Side-chain substitutions in a nanobody against a transposase helix-turn-helix protein

The target was a protein from Bacillales annotated as containing a putative transposase helix-turn-helix domain, and the sequence used may represent only one domain of it.

Target sequence: MKRAYLIEIKPTTEQISKIRQTIGVCRYIYNLYISKNKEVYESEGKFLSGYDFSKWLNNIHTKECDQWIKEVSSKAVKQAIMNGDKAFKRFFKGLSKFPRYKKRRSNM

Starting nanobody (VHH) sequence: EVQLVESGGGLVQPGRSLTLSCAASGFTISRGRMGWYRQAPGKQRELVAAIRGENTEYADSVKGRFTISRDNAKNSIYLQMNSLRPEDTALYYCAALSKRTYSFYWGQGTQVTVSS

Predicted starting complex, target first:
């Protein structure tokens, strides 16, 4: 029976790695929302709300790929989607430019 | 090169009607999203109405009073404004969404003033 190898040696290191993964996933989700809306607009002339995108992400996209998203905090994912929704709403109100893809440094 | 030319603005009494026109060149309106925006002094620009294909969208403040329409043969959109109120006073802009750059092209605007 394995004893020492089953214990995570550095929970702080594990927590740091998880935070970095969560930040990267939220950036990915935000960027995926932008890309999905470009696709939907080009094909159907519509834009998905944050609610519509969340439904697509959870019910369609993650059934076929990116299933690891389900392992990230649902609050963090929802916040990333809400941020994208706000950005599109400002754009369509004529108050801002089209939402830009996020870079790793732009999150800081 | 995309150009949008608005016309039809003016001074009118409350309760009267106006029709705004926007002629587009360098942009085929049948597949693009176009709309009317307005900006009153001291306020942010706001969407009034938008059209793409058969889908229309209206600001709550103008629903039932304003109608956006499209004439593909004339490559133009229109805004029929009925039951005008003083709070509809604004500079009205025609806007078109570029599919290529995902940015709006804007006209120079046409003034609508509603006062007794």
């Amino acid at each position: 029976m394995k004893r020492a190898y089953l214990i995570e040696i550095k929970p702080t290191t594990e927590q740091i790695s998880k935070i970095r993964q969560t930040i990267g996933v939220c950036r990915y989700i935000y960027n995926l929302y932008i890309s999905k809306n470009k696709e939907v607009y080009e094909s159907e002339g519509k834009f998905l709300s944050g609610y519509d995108f969340s439904k697509w992400l959870n019910n369609i996209h993650t059934k076929e790929c990116d299933q690891w998203i389900k392992e990230v905090s649902s609050k963090a994912v929802k916040q990333a989607i809400m941020n994208g929704d706000k950005a599109f709403k400002r754009f369509f109100k004529g108050l801002s430019k089209f939402p830009r893809y996020k870079k790793r440094r732009s999150n800081m | 090169e995309v150009q949008l030319v608005e016309s039809g603005g003016g001074l009118v009494q409350p309760g009267r009607s106006l029709t705004l026109s926007c002629a587009a060149s360098g942009f085929t309106i049948s597949r693009g999203r176009m709309g009317w925006y307005r900006q009153a002094p001291g306020k942010q620009r706001e969407l009034v109405a938008a059209i793409r294909g058969e889908n229309t969208e209206y600001a709550d403040s103008v629903k039932g009073r304003f109608t956006i329409s499209r004439d593909n043969a004339k490559n133009s959109i229109y805004l029929q404004m009925n039951s005008l109120r003083p709070e509809d006073t604004a500079l009205y802009y025609c806007a078109a969404l570029s599919k290529r750059t995902y940015s709006f092209y804007w006209g120079q605007g046409t003034q609508v003033t509603v006062s007794s």

The site comprised two stretches of the target, each part helix and part loop. One ran from Lys38 through Tyr41 and Glu42 to Phe47, and the other from Phe91 and Phe92 to Phe98. Numbering is sequential along each chain and follows no antibody scheme.

In the starting binder, Arg33 of CDR1, Arg52 of CDR2, and Leu97, Lys99, Tyr102 and Phe104 of CDR3 met this surface, along with framework residues Tyr37 and Gln44. All structures and all effects on binding were computed rather than measured. Each step made one substitution in the current lead, the best design up to that point.

1. Changing leucine 97 to threonine in CDR3 worsened the predicted affinity. The leucine had rested against the target's Tyr41 and Phe91, whereas the variant could not be placed reliably on the target. Threonine is shorter and more polar, and may have covered those aromatic rings poorly. The starting design remained the current lead.

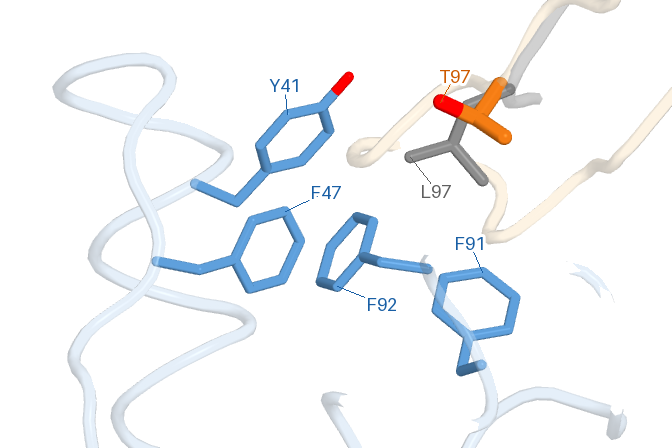
Leucine 97 to threonine, with the variant laid onto the earlier design's pose, showing the old side chain in gray, the new one in orange, and target Tyr41, Phe47, Phe91 and Phe92 in blue. Each close-up shows one of several predicted models, with close polar atoms joined by dashes; the text goes by what most predictions agree on, which may be fewer bonds.

2. With phenylalanine 104 changed to tryptophan in CDR3, affinity was predicted to sink below that of the current lead. The phenyl ring had lain against the target's Phe91. The larger indole may have been harder to accommodate, although no dependable bound structure emerged to show this. Phenylalanine was kept.

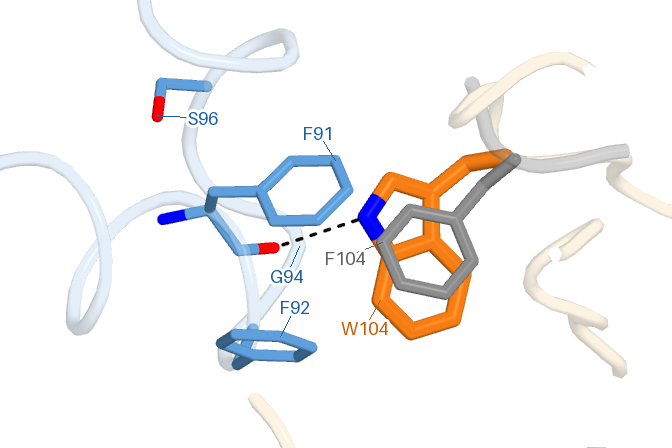
Phenylalanine 104 to tryptophan, with target Phe91, Phe92, Gly94 and Ser96.

3. The model suggested that changing arginine 33 to tyrosine in CDR1 left affinity higher than before. Arginine had contacted the target's Tyr41 and Phe92. Tyrosine kept the contact with Phe92, and the binder's backbone now formed hydrogen bonds to target Tyr41 from positions 33 and 97. A neutral ring plausibly suited these aromatic neighbours better than a flexible, charged chain, and let both loops settle against the target. This variant became the current lead.

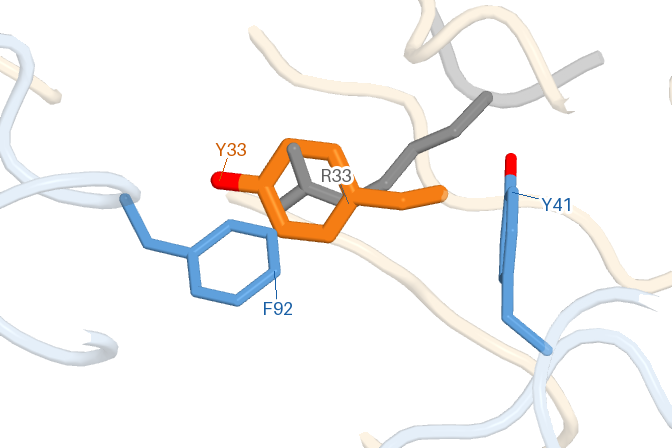
Arginine 33 to tyrosine, with target Tyr41 and Phe92.

4. The substitution of arginine 52 to tryptophan in CDR2 was predicted to leave the binder about as able to bind the target. In the current lead, the arginine lay against target Phe47. Tryptophan met target Lys46 instead, and binder Tyr33 gained contact with target Tyr41. The exchange appeared to be an even one, and arginine was retained.

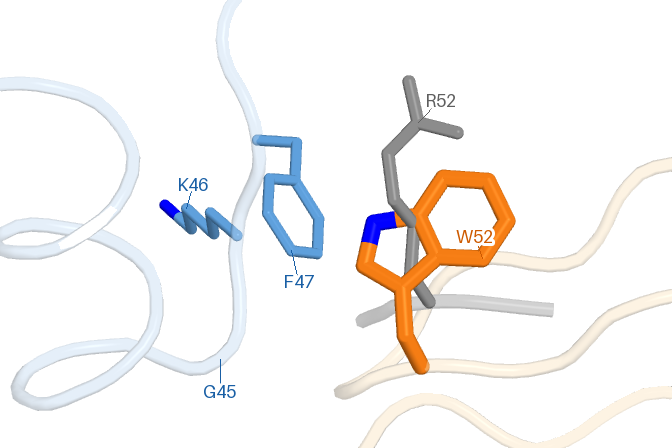
Arginine 52 to tryptophan, beside target Gly45, Lys46 and Phe47.

5. According to the model, changing tyrosine 33 to phenylalanine likely had little effect on binding. Both residues leaned on the target's Phe92 and hydrogen-bonded to its Tyr41 through their backbone. The hydroxyl group therefore seemed dispensable, which pointed to the ring as the useful part of this CDR1 side chain. Tyrosine stayed.

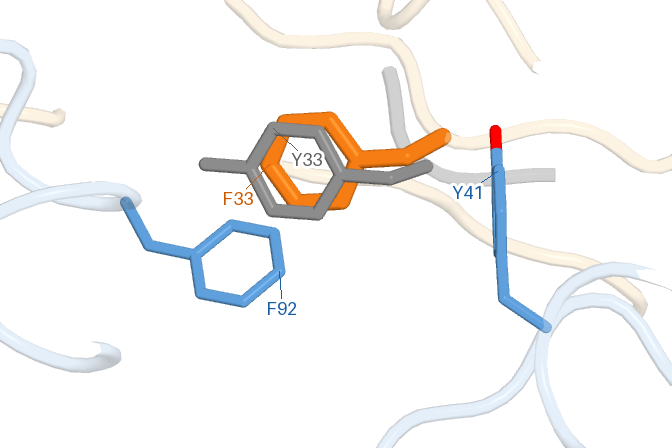
Tyrosine 33 to phenylalanine, with target Tyr41 and Phe92.

6. Bearing the substitution of glycine 53 to serine in CDR2, the binder was predicted to bind more strongly. Glycine had only grazed the target's Gly45. Serine sat against target Lys46, and binder Tyr33 came to rest on target Tyr41. A small side chain may have filled space beside the target's loop while making CDR2 less flexible. The serine was carried forward together with Tyr33.

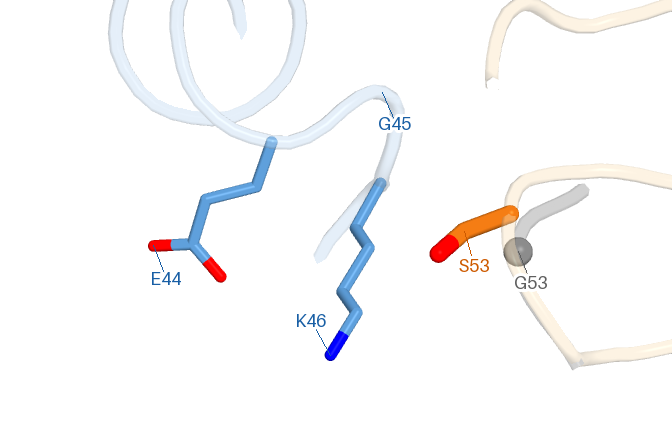
Glycine 53 to serine, beside target Glu44, Gly45 and Lys46.

7. Changing tyrosine 102 to alanine in CDR3 worsened the computed affinity. The tyrosine had lain against the target's Lys38 and Phe98, with hydrogen bonds to Glu42 and to the backbone of Lys38. Alanine kept only the Phe98 contact, and a hydrogen bond from binder Arg31 to the backbone of target Ser43 also disappeared. A methyl group was presumably too small to span the two stretches of the site, and the substitution was dropped.

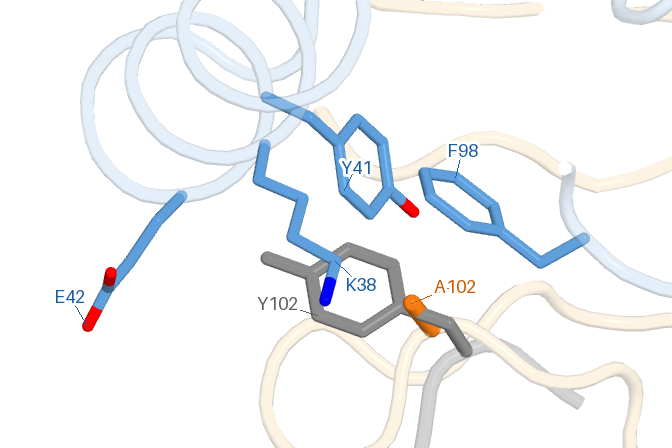
Tyrosine 102 to alanine, with target Lys38, Tyr41, Glu42 and Phe98.

8. With lysine 99 changed to isoleucine in CDR3, the modelled affinity stayed roughly level with that of the current lead. Lysine had touched the target's Tyr41, and isoleucine touched both Tyr41 and Glu42. Either residue can offer hydrocarbon surface to a ring, so the positive charge seemed to matter little here. Lysine was kept.

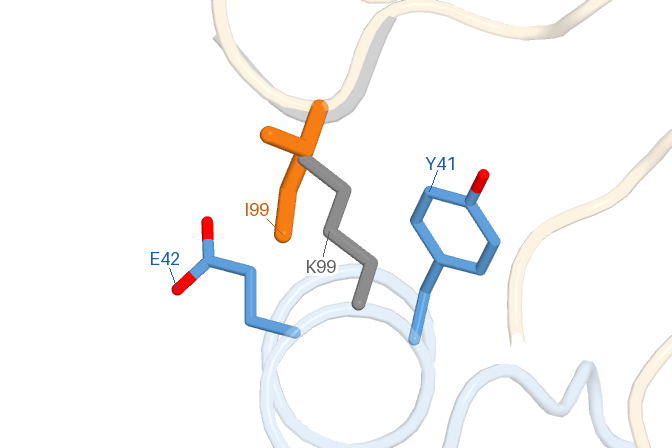
Lysine 99 to isoleucine, with target Tyr41 and Glu42.

9. The model suggested that changing leucine 97 to phenylalanine left affinity lower than before. Leucine had nestled among the target's Tyr41, Phe47 and Phe91, with its backbone hydrogen-bonded to Tyr41. Phenylalanine kept those neighbours and reached target Phe98, but lost the hydrogen bond. Elsewhere, the framework gained contact with target Lys93 and Leu95, and binder Lys99 formed a salt bridge with target Glu42. Against this, binder Arg31 and Tyr102 lost their hydrogen bonds to the target's backbone, and binder Ser53 parted from target Lys46. The bulky ring may have shifted the whole binder, and it was not adopted.

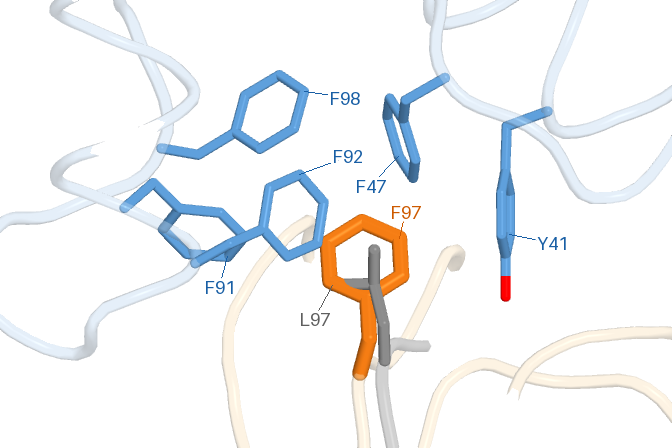
Leucine 97 to phenylalanine, among target Tyr41, Phe47, Phe91, Phe92 and Phe98.

10. The substitution of leucine 97 to methionine was predicted to leave the binder less able to bind the target. Methionine met the same aromatic residues as leucine, without the backbone hydrogen bond to target Tyr41. Binder Tyr37 gained contact with target Lys93, but binder Ser53 left target Lys46, and binder Tyr102 lost its bond to the backbone of target Lys38. Hydrophobic character alone seemed insufficient at this position, and leucine stayed.

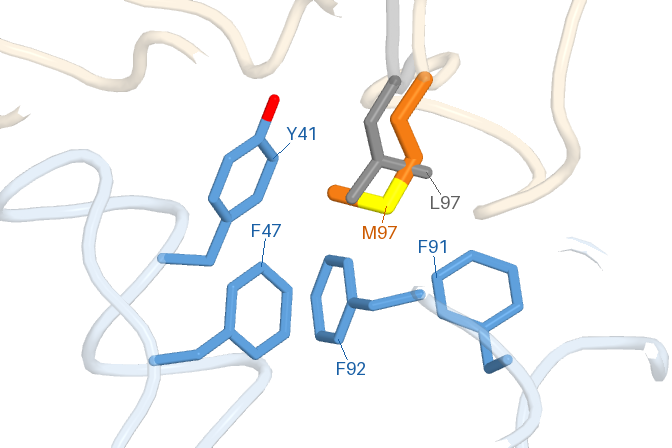
Leucine 97 to methionine, among target Tyr41, Phe47, Phe91 and Phe92.

11. According to the model, changing tyrosine 102 to glutamine likely diminished binding. Like alanine, glutamine touched the target's Phe98 but gave up Lys38 and Glu42, and binder Arg31 lost its bond to the backbone of target Ser43. An amide can form hydrogen bonds, but this one apparently lacked the reach and rigid support that a ring gives the tyrosine hydroxyl. The current lead was unchanged.

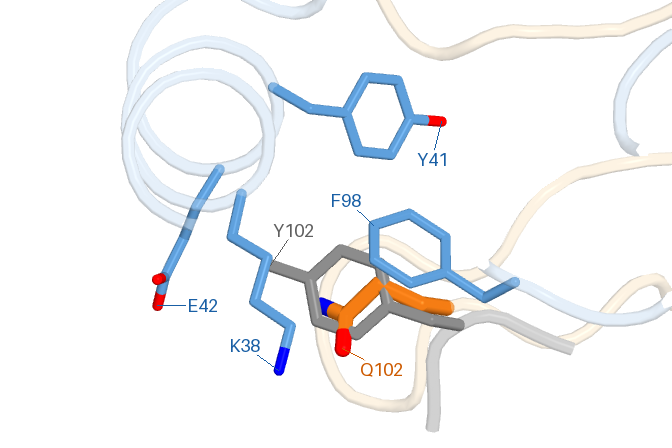
Tyrosine 102 to glutamine, with target Lys38, Tyr41, Glu42 and Phe98.

12. Bearing the substitution of phenylalanine 104 to leucine, the binder was expected to bind with about the same strength. Leucine preserved the contact with target Phe91, while binder Tyr102 drew closer against target Glu42. A medium-sized nonpolar side chain seemed to suffice here, whether aromatic or not. Phenylalanine was retained.

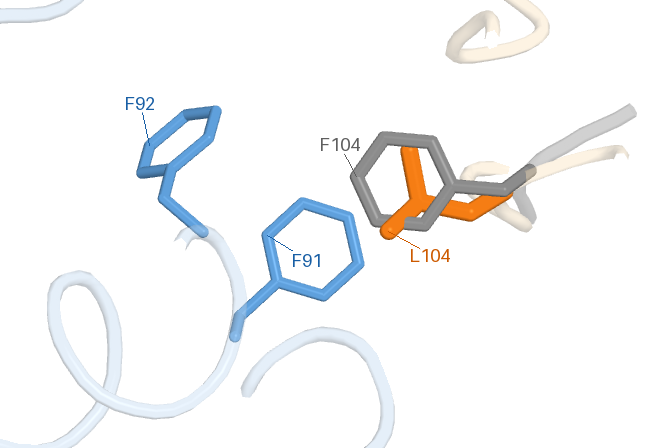
Phenylalanine 104 to leucine, with target Phe91 and Phe92.

13. Changing leucine 97 to lysine greatly worsened the predicted affinity. Leucine had fitted among the target's Tyr41, Phe47 and Phe91, but the model found no convincing placement for the variant. A likely reason was the cost of stripping water from a charged amine among aromatic side chains. The substitution was discarded.

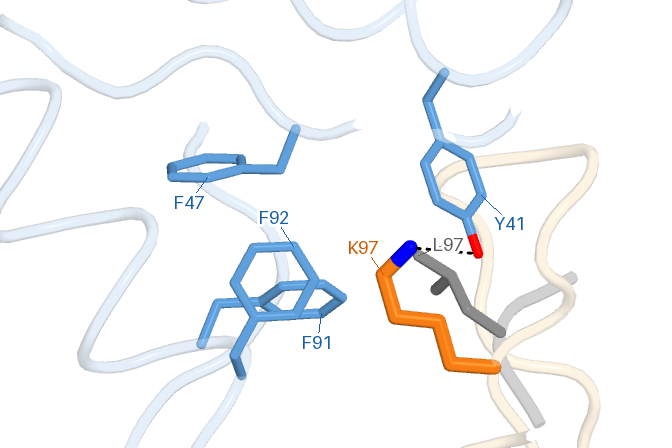
Leucine 97 to lysine, with target Tyr41, Phe47, Phe91 and Phe92.

14. With tyrosine 102 changed to arginine, the computed affinity sank far below that of the current lead. Arginine still lay against the target's Lys38 and Phe98 and made a salt bridge with Glu42, but it brought its positive charge close to that of Lys38. Binder Arg31, Ser53 and Leu97 also lost their respective contacts with target Ser43, Lys46 and Phe47. Repulsion and this wider loosening probably outweighed the salt bridge, and tyrosine was kept.

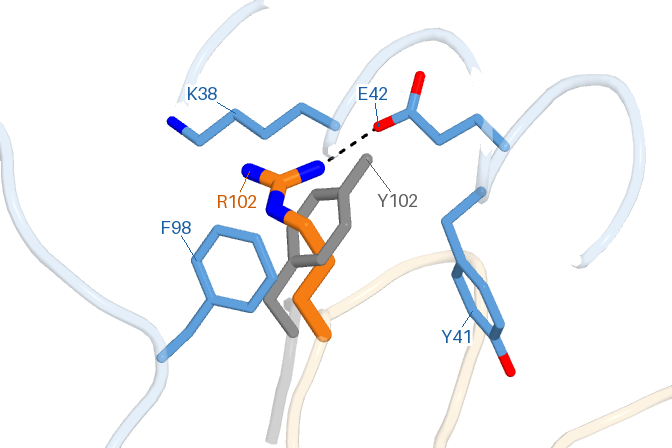
Tyrosine 102 to arginine, with target Lys38, Tyr41, Glu42 and Phe98.

15. The model suggested that changing glycine 32 to arginine in CDR1 left affinity higher than before. Neither residue did more than brush the target's Tyr41, so direct contact did not explain the gain. Elsewhere, binder Ser53 acquired a hydrogen bond to the backbone of target Glu44, and binder Lys99 and Tyr102 settled against target Glu42. Replacing a flexible glycine may have acted indirectly, through the shape of the loops. This variant became the current lead.

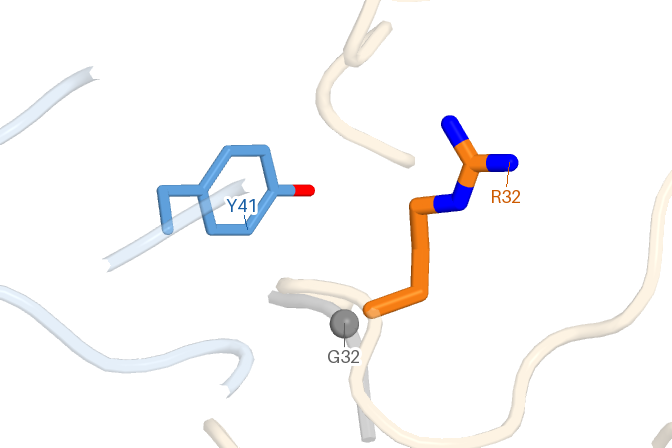
Glycine 32 to arginine, with target Tyr41.

16. The substitution of phenylalanine 104 to tryptophan, now made alongside Arg32, Tyr33 and Ser53, was predicted to leave the binder less able to bind the target. Tryptophan added target Phe92 to the existing contact with Phe91. However, binder Ser53 lost its bond to the backbone of target Glu44, and binder Lys99 left target Glu42. Together with step 2, this suggested that the indole was too bulky to fit without disturbing other contacts. Phenylalanine stayed.

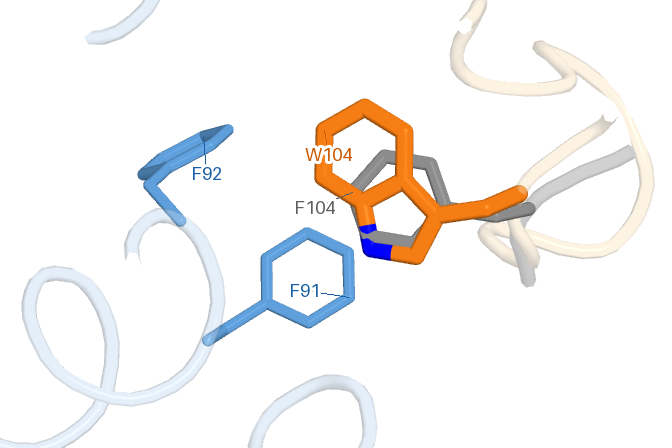
Phenylalanine 104 to tryptophan, with target Phe91 and Phe92.

17. According to the model, changing leucine 97 to methionine in the lead carrying Arg32 likely diminished binding. This time methionine kept all of leucine's contacts, including the backbone hydrogen bond, and also reached target Phe92 and Phe98. Binder Phe104 gained contact with target Phe92, while binder Lys99 lost target Glu42. These contacts did not readily explain the decline, although the cost of ordering a flexible, unbranched chain would fit both this result and step 10. Leucine was retained.

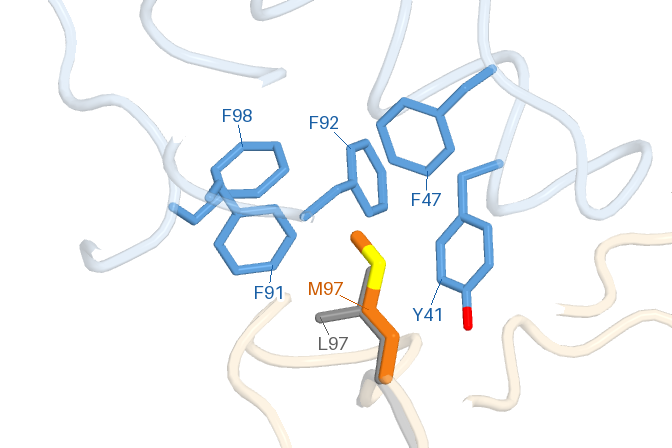
Leucine 97 to methionine, among target Tyr41, Phe47, Phe91, Phe92 and Phe98.

18. Bearing the substitution of leucine 97 to aspartate, the binder was predicted to bind far less strongly. No trustworthy bound arrangement was obtained. Where leucine had covered the target's Tyr41, Phe47 and Phe91, a short, strongly hydrated carboxylate would offer little nonpolar surface. Taken with the lysine result, this implied that the aromatic cluster disfavored charge of either sign. The current lead stood.

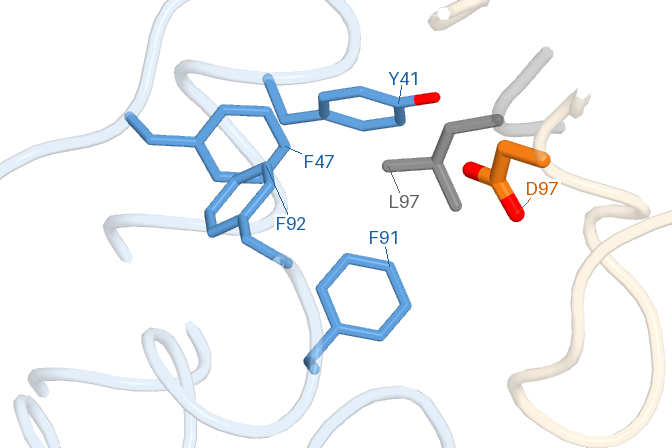
Leucine 97 to aspartate, with target Tyr41, Phe47, Phe91 and Phe92.

The best design overall was that of step 15, which combined glycine 32 to arginine, arginine 33 to tyrosine and glycine 53 to serine. Its predicted binding ranked far above that of the starting design, and its interface was modelled with moderate confidence.

Final sequence: EVQLVESGGGLVQPGRSLTLSCAASGFTISRRYMGWYRQAPGKQRELVAAIRSENTEYADSVKGRFTISRDNAKNSIYLQMNSLRPEDTALYYCAALSKRTYSFYWGQGTQVTVSS

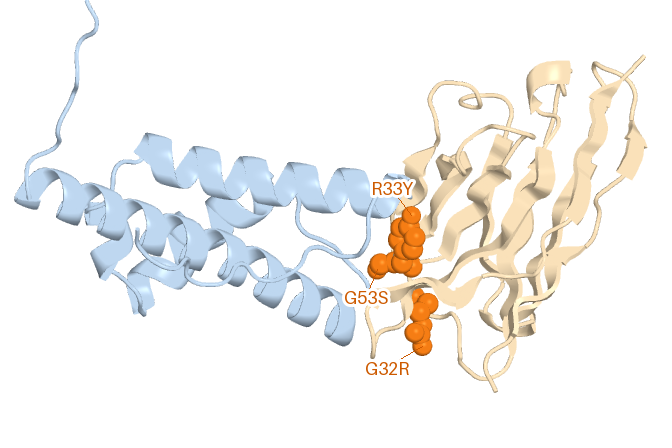
The whole final complex, with the target in pale blue, the binder in pale orange and the side chains that differ from the start as orange spheres.

The predictions favored a binder that covered the target's aromatic residues with uncharged side chains of the right size. Binder position 97, among target Tyr41, Phe47 and Phe91, preferred leucine to every alternative tried. Position 33 did well with either tyrosine or phenylalanine against target Phe92, and both positions offered backbone hydrogen bonds to target Tyr41. Position 102 favored tyrosine, which spanned target Lys38 and Phe98 while hydrogen-bonding to Glu42. Position 104 accepted phenylalanine or leucine against target Phe91.

Around this core, the predictions preferred serine at binder position 53 and arginine at 32 to glycine, the latter apparently for indirect reasons. Binder Arg31 and Tyr37 bonded to the target's backbone but were never varied, while positions 52 and 99 each tolerated the one replacement tried. The changes most strongly disfavored were a charge at 97 and arginine at 102, near target Lys38. Also disfavored were threonine, methionine or phenylalanine at 97, alanine or glutamine at 102, and tryptophan at 104. Side chains that reached more of the target often lost contacts elsewhere, and the predictions favored those that preserved the fit of the whole interface.